# Editing a minibinder against a four-helix bundle copper-binding protein from Priestia

Target: MTKQECLKALRQCLAACNTCYTECLKEKDINHMRECIKTDRQCAMIVSLTMKTIELEGSFVKETCELCAMVCDQCAKECEKHDPPHCKECAQACKVCAAACRELVA

Starting binder: NKLKEIIKEKLEEIIKKFPELEKIKDKIIEIIMKILEEYKKTKDFDVIFKYYEEIKNDPDFAKVPEELLLILLVAMFIILKN

The two are predicted to dock like this:
Amino acid sequence: MTKQECLKALRQCLAACNTCYTECLKEKDINHMRECIKTDRQCAMIVSLTMKTIELEGSFVKETCELCAMVCDQCAKECEKHDPPHCKECAQACKVCAAACRELVA
Amino acid sequence: NKLKEIIKEKLEEIIKKFPELEKIKDKIIEIIMKILEEYKKTKDFDVIFKYYEEIKNDPDFAKVPEELLLILLVAMFIILKN
Repeated sequence: MTKQECLKALRQCLAACNTCYTECLKEKDINHMRECIKTDRQCAMIVSLTMKTIELEGSFVKETCELCAMVCDQCAKECEKHDPPHCKECAQACKVCAAACRELVA
Repeated sequence: NKLKEIIKEKLEEIIKKFPELEKIKDKIIEIIMKILEEYKKTKDFDVIFKYYEEIKNDPDFAKVPEELLLILLVAMFIILKN
């Protein structure tokens, strides 16, 4: 796993989480999407930190990637519960990102 | 007490990189002890996100940049892994 391959997965995951967040806010029953919205924001936050840490060769790259992988798995697990395409696409992007982060620091 | 000393040592490594945390070091140690106690019961890393939200709302941390709070969250994760 190269640094650039991992960054690509992180960028795609960030975009998918932000799209999922935005589309979930448009749902009629926003309370049904409450946990998905929460995990989308948590995941986007940690993915953004991870991208910066890798690009700047910052401290704790390994540990940040491990946390990112865990958060992306949690986001994927939550998004899979929901039928809309933006939830399914986010879940898939998060799974790919989690695997990429684990492979980068393995 | 030995656990507190191990936490202080790990925290000193982080503070070397981010000296802004020195002023709130004792409060950070207190929060980490609470996280460890709750983690022993639950075995769930979600505890770090729970306390991250409490830190964001704590006036003592109001002037700490969000990026530094996120690095602190990673530090809490490191401590729980070990």

All structures and outcomes here are computer predictions, untested by experiment.

## Step 1. What does F45Y do to the starting binder?

Result: The edit is predicted to be neutral, so the starting binder remains the template, the best design so far. In the binder's third helix, Tyr45 lies against target Met70 just as Phe45 does. The aromatic ring survives, and the added hydroxyl brings no apparent benefit.

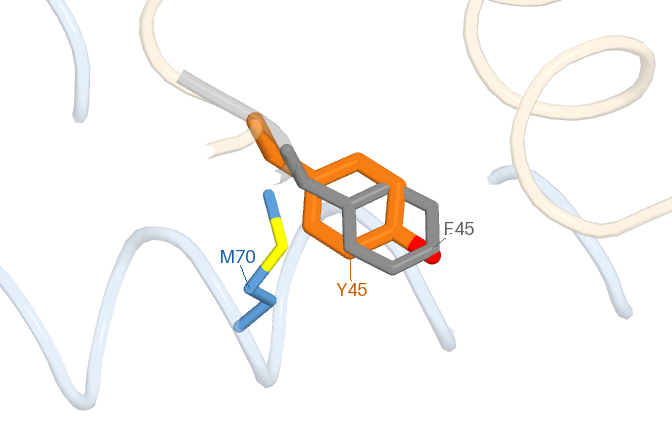
F45Y beside target Met70, with the old side chain gray, the new one orange and the target blue. Only one of the repeated predictions is pictured each time, with dashes for its possible hydrogen bonds; only those that persist from model to model count as bonds in the text.

## Step 2. How does D46E fare?

Result: Computed binding holds level, and the template stays. Binder Asp46, in helix 3, only grazes target Gln74, whereas the longer Glu46 hydrogen-bonds to target Gln42. Binder Lys17 also gains a hydrogen bond to target Ser59, yet neither bond yields a net gain.

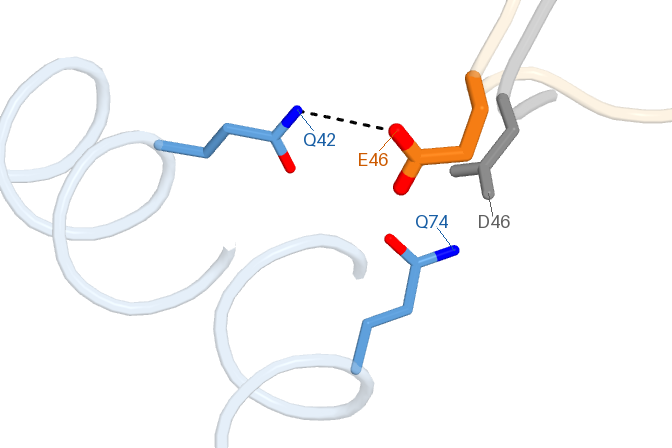
D46E with target Gln42 and Gln74.

## Step 3. What follows from the charge reversal E67R?

Result: Predicted binding is about the same, and the edit is left out. Binder Glu67, in helix 4, forms a salt bridge with target Lys52, while Arg67 finds no lasting partner. The bridge itself seems dispensable in this design.

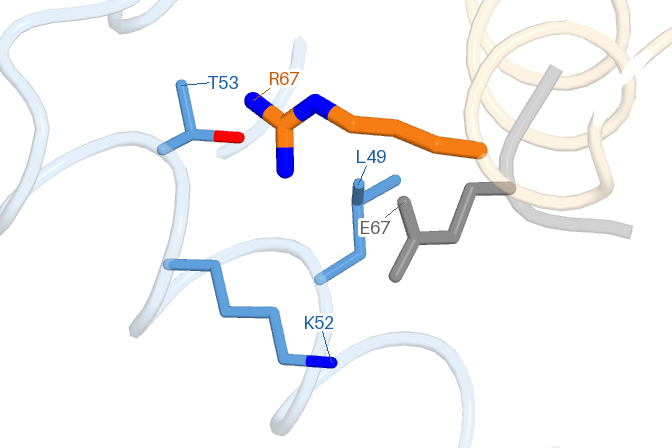
E67R near target Leu49, Lys52 and Thr53.

## Step 4. What happens with F77I?

Result: This edit is also predicted to be neutral and is not kept. In helix 4, binder Phe77 covers target Glu66, Leu67 and Met70, but the smaller Ile77 just brushes target Glu63. The binder shifts, and new contacts may compensate: its Phe45 reaches target Leu67, its Asp44 pairs with target Lys38, and its Lys17 bonds to target Ser59.

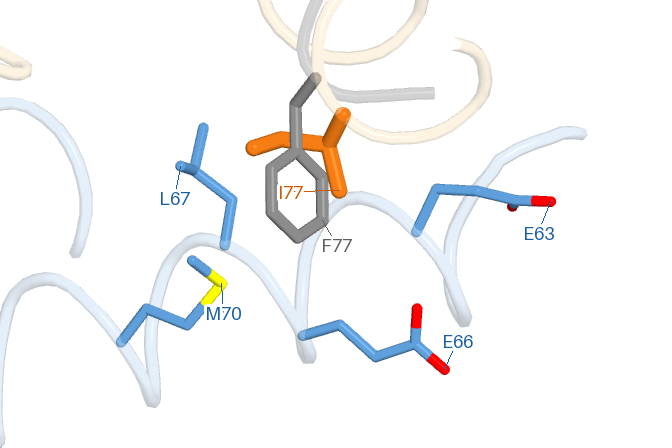
F77I with target Glu63, Glu66, Leu67 and Met70.

## Step 5. What is the effect of E67A?

Result: The edit is predicted to weaken binding and is dropped. Alanine cannot bridge to target Lys52, and the binder has no reliable placement. Since arginine is tolerated without that bridge, the loss of a long, polar side chain is a likelier cause than the loss of negative charge.

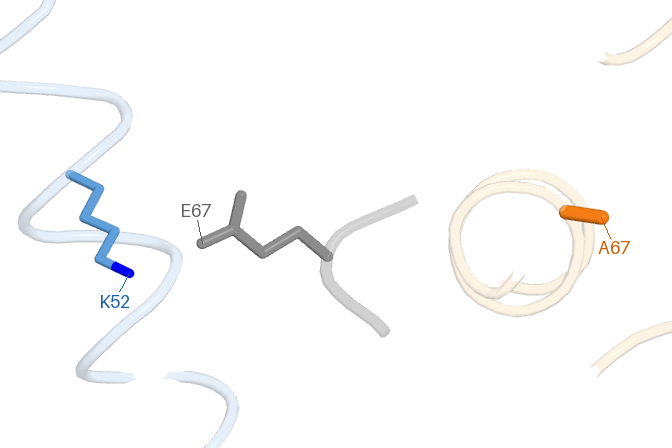
E67A, laid onto the template's pose, beside target Lys52.

## Step 6. How do D46H, Y52F, E67Q and V74P act together?

Result: The variant is a poorer predicted binder, and the template stands. In the template, binder Asp46 grazes target Gln74, binder Tyr52 meets target Met45, binder Glu67 pairs with target Lys52, and binder Val74 touches target Glu63. The variant's docking is uncertain. Proline may disrupt helix 4, but no edit can be singled out.

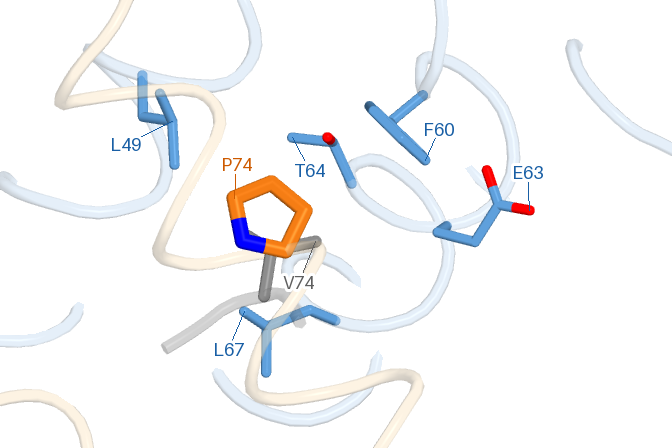
V74P among target Leu49, Phe60, Glu63, Thr64 and Leu67.

## Step 7. What does V74I do?

Result: Computed binding goes up, and this variant becomes the template. Binder Val74 rests on target Glu63, whereas Ile74, one carbon larger, meets target Leu67, a better hydrophobic match. The binder repositions, bringing its Phe45 and Ile48 onto target Leu67 and its Ile71 onto target Phe60. These gains apparently outweigh lost contacts with target Met45 and Ile46.

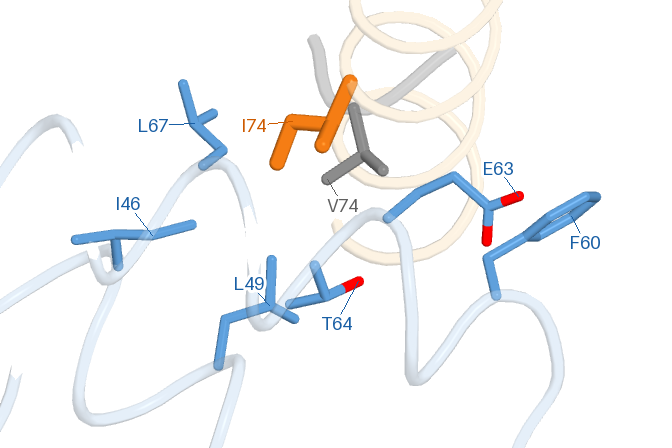
V74I with target residues including Phe60, Glu63 and Leu67.

## Step 8. How does F18H compare with the template?

Result: Predicted binding hardly changes, so Phe18 stays. This binder loop residue leans on target Ser59 and Phe60, while the more polar His18 makes no persistent contact. That loop-to-loop packing appears to contribute little.

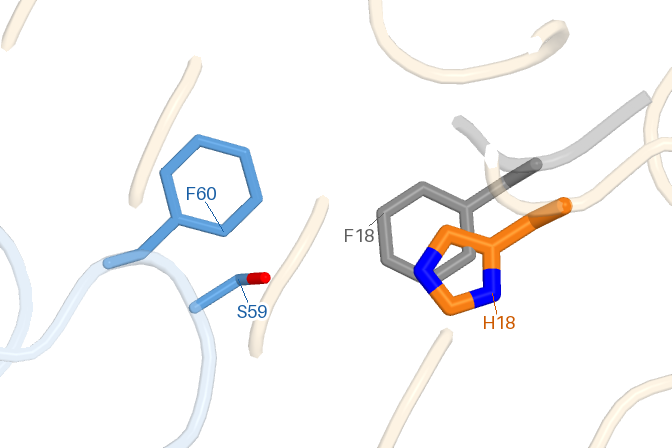
F18H near target Ser59 and Phe60.

## Step 9. What comes of F45K?

Result: The edit is predicted to be strongly deleterious and is discarded. Binder Phe45 now covers target Leu67 and Met70, and with lysine no dependable binding position emerges. Given the earlier tolerance of tyrosine, this oily patch probably suits a ring better than a flexible, charged chain.

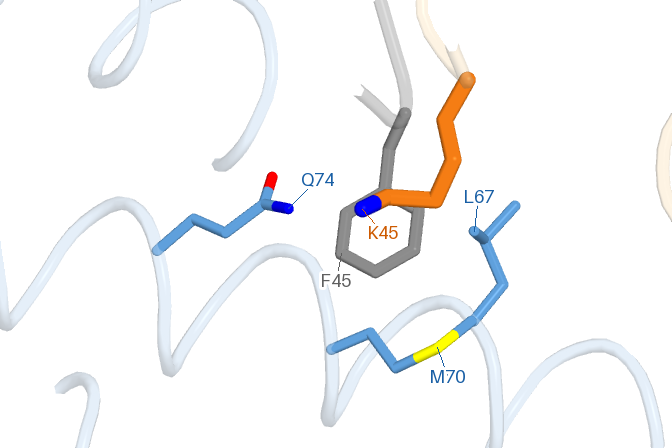
F45K with target Leu67, Met70 and Gln74.

## Step 10. What about E67V?

Result: Computed binding goes down sharply, so the template keeps Glu67. Valine cannot form the salt bridge to target Lys52, and the binder's placement becomes unreliable. Like alanine, it is short and nonpolar, whereas glutamate and arginine are long and charged. Its branching also suits helices poorly, which may add to the cost.

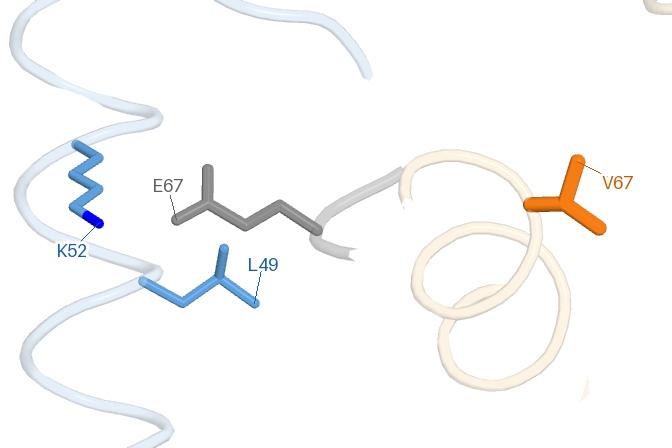
E67V, laid onto the template's pose, near target Leu49 and Lys52.

## Step 11. How does A75L perform?

Result: A75L is predicted to weaken binding and is not adopted. In helix 4, binder Leu75 touches target Phe60 and Glu63, as alanine does. Although binder Lys17 gains a hydrogen bond to target Ser59, binder Ile48, Ile71 and Ile78 lose target Leu67, Phe60 and Glu66, respectively. The extra bulk may prop the surfaces apart.

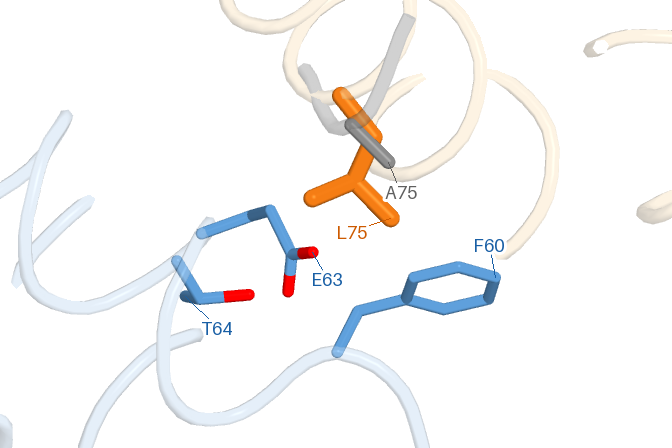
A75L with target Phe60, Glu63 and Thr64.

## Step 12. What happens with I74W?

Result: The variant is a poorer predicted binder, so Ile74 remains. Isoleucine fits against target Leu67, but tryptophan leaves the complex without a trustworthy arrangement. The site seems to have room for slightly more than valine, though not for a double ring.

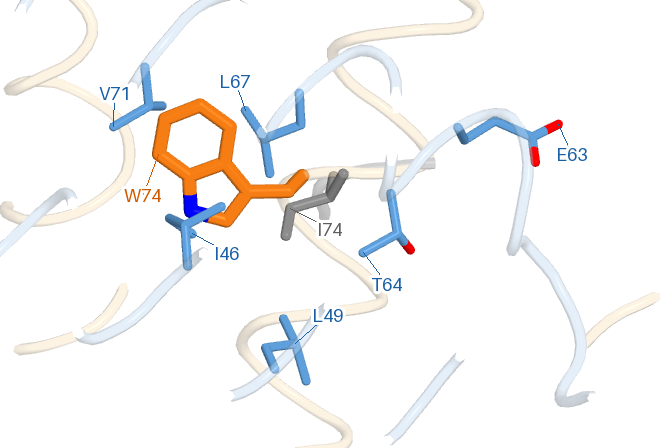
I74W among target residues including Leu49, Thr64 and Leu67.

## Step 13. What is the effect of I48A?

Result: Predicted binding weakens greatly, and the edit is rejected. Binder Ile48 reaches from helix 3 to target Leu67, while the alanine variant cannot be placed with confidence. A lone methyl group is probably too short to cover that leucine, and may also loosen the binder's own packing.

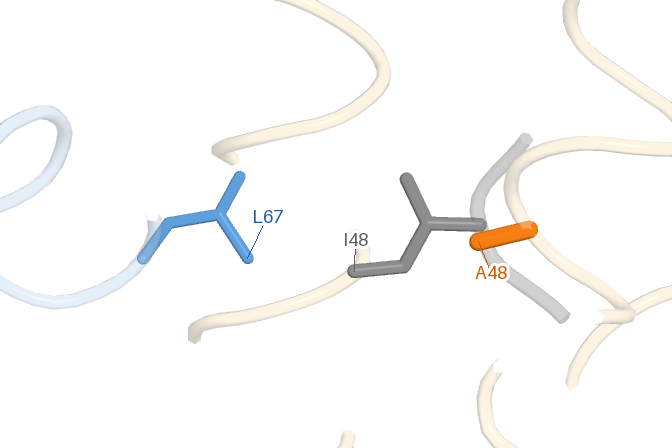
I48A beside target Leu67.

## Step 14. What does D46Q do?

Result: The edit is predicted to be highly beneficial and enters the template. Binder Asp46 touches target Lys38 and hydrogen-bonds to target Gln42. Gln46 bonds to both Gln42 and Gln74 of the target, also resting against the latter. Glutamate has similar reach but was neutral earlier, suggesting that the amide's ability to both donate and accept hydrogen bonds matters. Binder Phe49, Leu70 and Ile79 also pick up target Ile46, Met45 and Glu63, respectively.

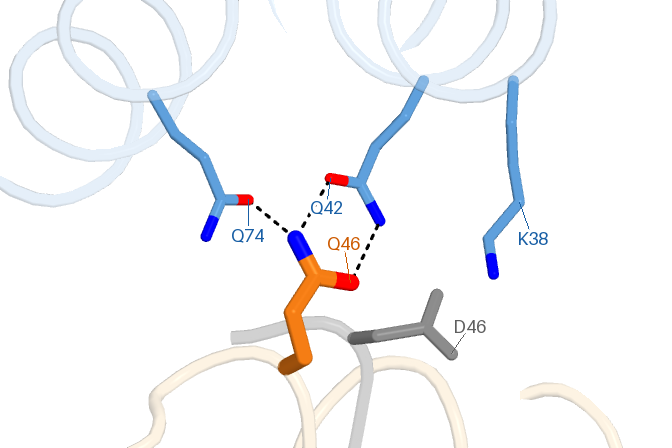
D46Q with target Lys38, Gln42 and Gln74.

## Step 15. How do L70P, I71G, I74Y and I79R fare together?

Result: Computed binding falls steeply, and none of these helix 4 edits is kept. Binder Pro70 retains target Leu49 but loses Met45, and binder Gly71 gives up isoleucine's packing on target Leu49 and Phe60. Binder Tyr74 spreads across target Glu63, Glu66, Leu67 and Met70, while binder Arg79 loses target Glu63. The binder shifts, breaking its salt bridge to target Lys52. Proline and glycine may destabilize the helix, though the individual effects are unresolved.

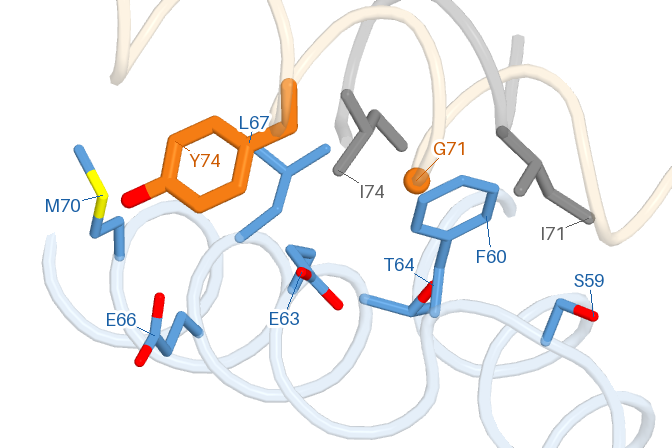
I74Y and I71G with target residues including Phe60, Glu63, Leu67 and Met70.

## Step 16. What follows from combining N1G, K17N, I48L and I78M?

Result: Together they are predicted to strengthen binding, and all four join the template. In the binder's loops, neither Gly1 nor Asn17 holds a target contact. Binder Leu48 preserves the contact with target Leu67. In helix 4, Met78 keeps isoleucine's target partners, Glu63 and Glu66, and adds Leu67 and Met70, while binder Phe45 leaves target Leu67. Methionine's longer reach is a plausible contributor, but this step does not isolate it.

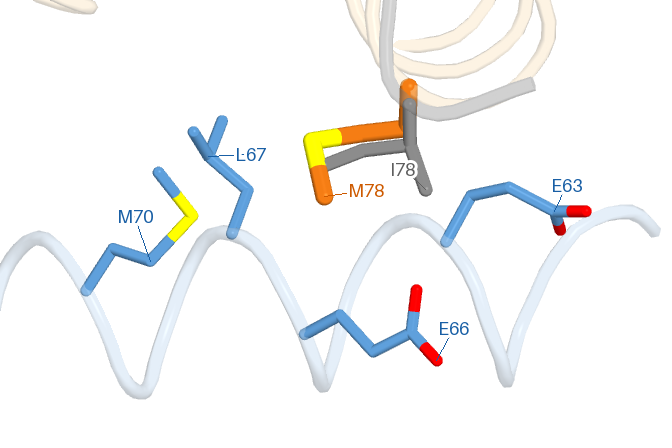
I78M with target Glu63, Glu66, Leu67 and Met70.

## Step 17. How does M78H compare?

Result: This is a much poorer predicted binder, so Met78 stays. Of methionine's target partners, His78 retains only Glu63, and binder Leu48 also slips off target Leu67. Despite new contacts elsewhere, a polar ring seems a poor substitute for a hydrophobic chain here.

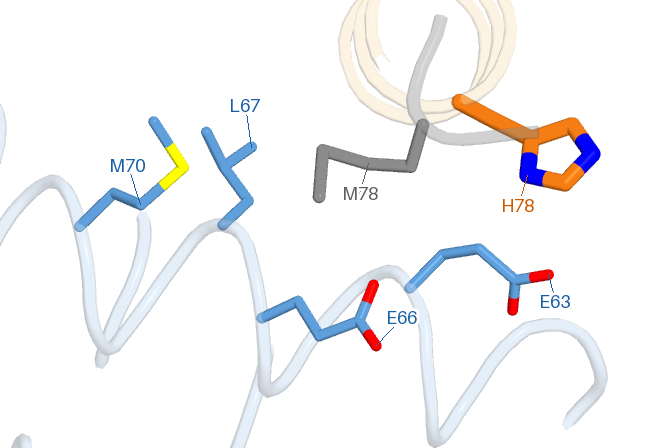
M78H with target Glu63, Glu66, Leu67 and Met70.

## Step 18. What comes of I71M?

Result: I71M is predicted to be strongly deleterious, leaving the template unchanged. Binder Ile71 spans target Leu49 and Phe60, whereas Met71 touches only Phe60. Binder Ile74 picks up target Leu49, but binder Ile14 and Leu48 lose target Phe60 and Leu67, respectively. Isoleucine's compact, branched shape probably fills this spot better.

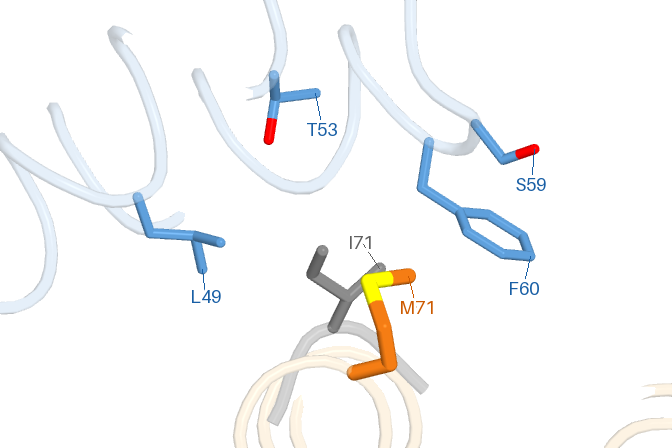
I71M near target Leu49, Thr53, Ser59 and Phe60.

## The final design and what the target wants

The best design comes from step 16 and carries N1G, K17N, D46Q, I48L, V74I and I78M. It is a far better predicted binder than the start, with a confidently modelled interface.

Final binder: GKLKEIIKEKLEEIIKNFPELEKIKDKIIEIIMKILEEYKKTKDFQVLFKYYEEIKNDPDFAKVPEELLLILLIAMFMILKN

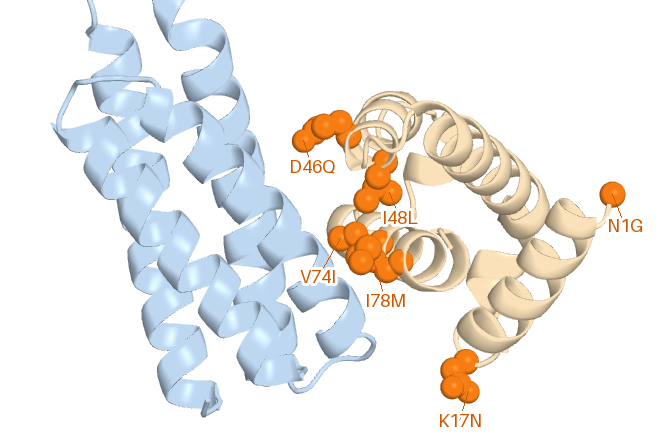
The final complex, with the target pale blue, the binder pale orange and the changed side chains as orange spheres.

The predictions favor close hydrophobic packing from binder helices 3 and 4. Target Leu67 is best covered by medium-sized nonpolar side chains: leucine or isoleucine at binder position 48, isoleucine at 74 and, probably, methionine at 78. Binder Ile71 suits target Leu49 and Phe60, with a small Ala75 alongside, and an aromatic ring at binder position 45 suits target Met70. Binder Phe49 and Leu70 cover the patch around target Met45, though neither is edited alone.

Among polar positions, the predictions favor binder Gln46 for target Gln42 and Gln74, and a long, charged side chain at binder position 67, near target Lys52. On the binder, they argue against lysine at 45, alanine at 48, short nonpolar residues at 67, methionine at 71, excess bulk at 74 or 75, and histidine at 78. Proline and glycine in helix 4 also look risky, although they appear only in combined edits.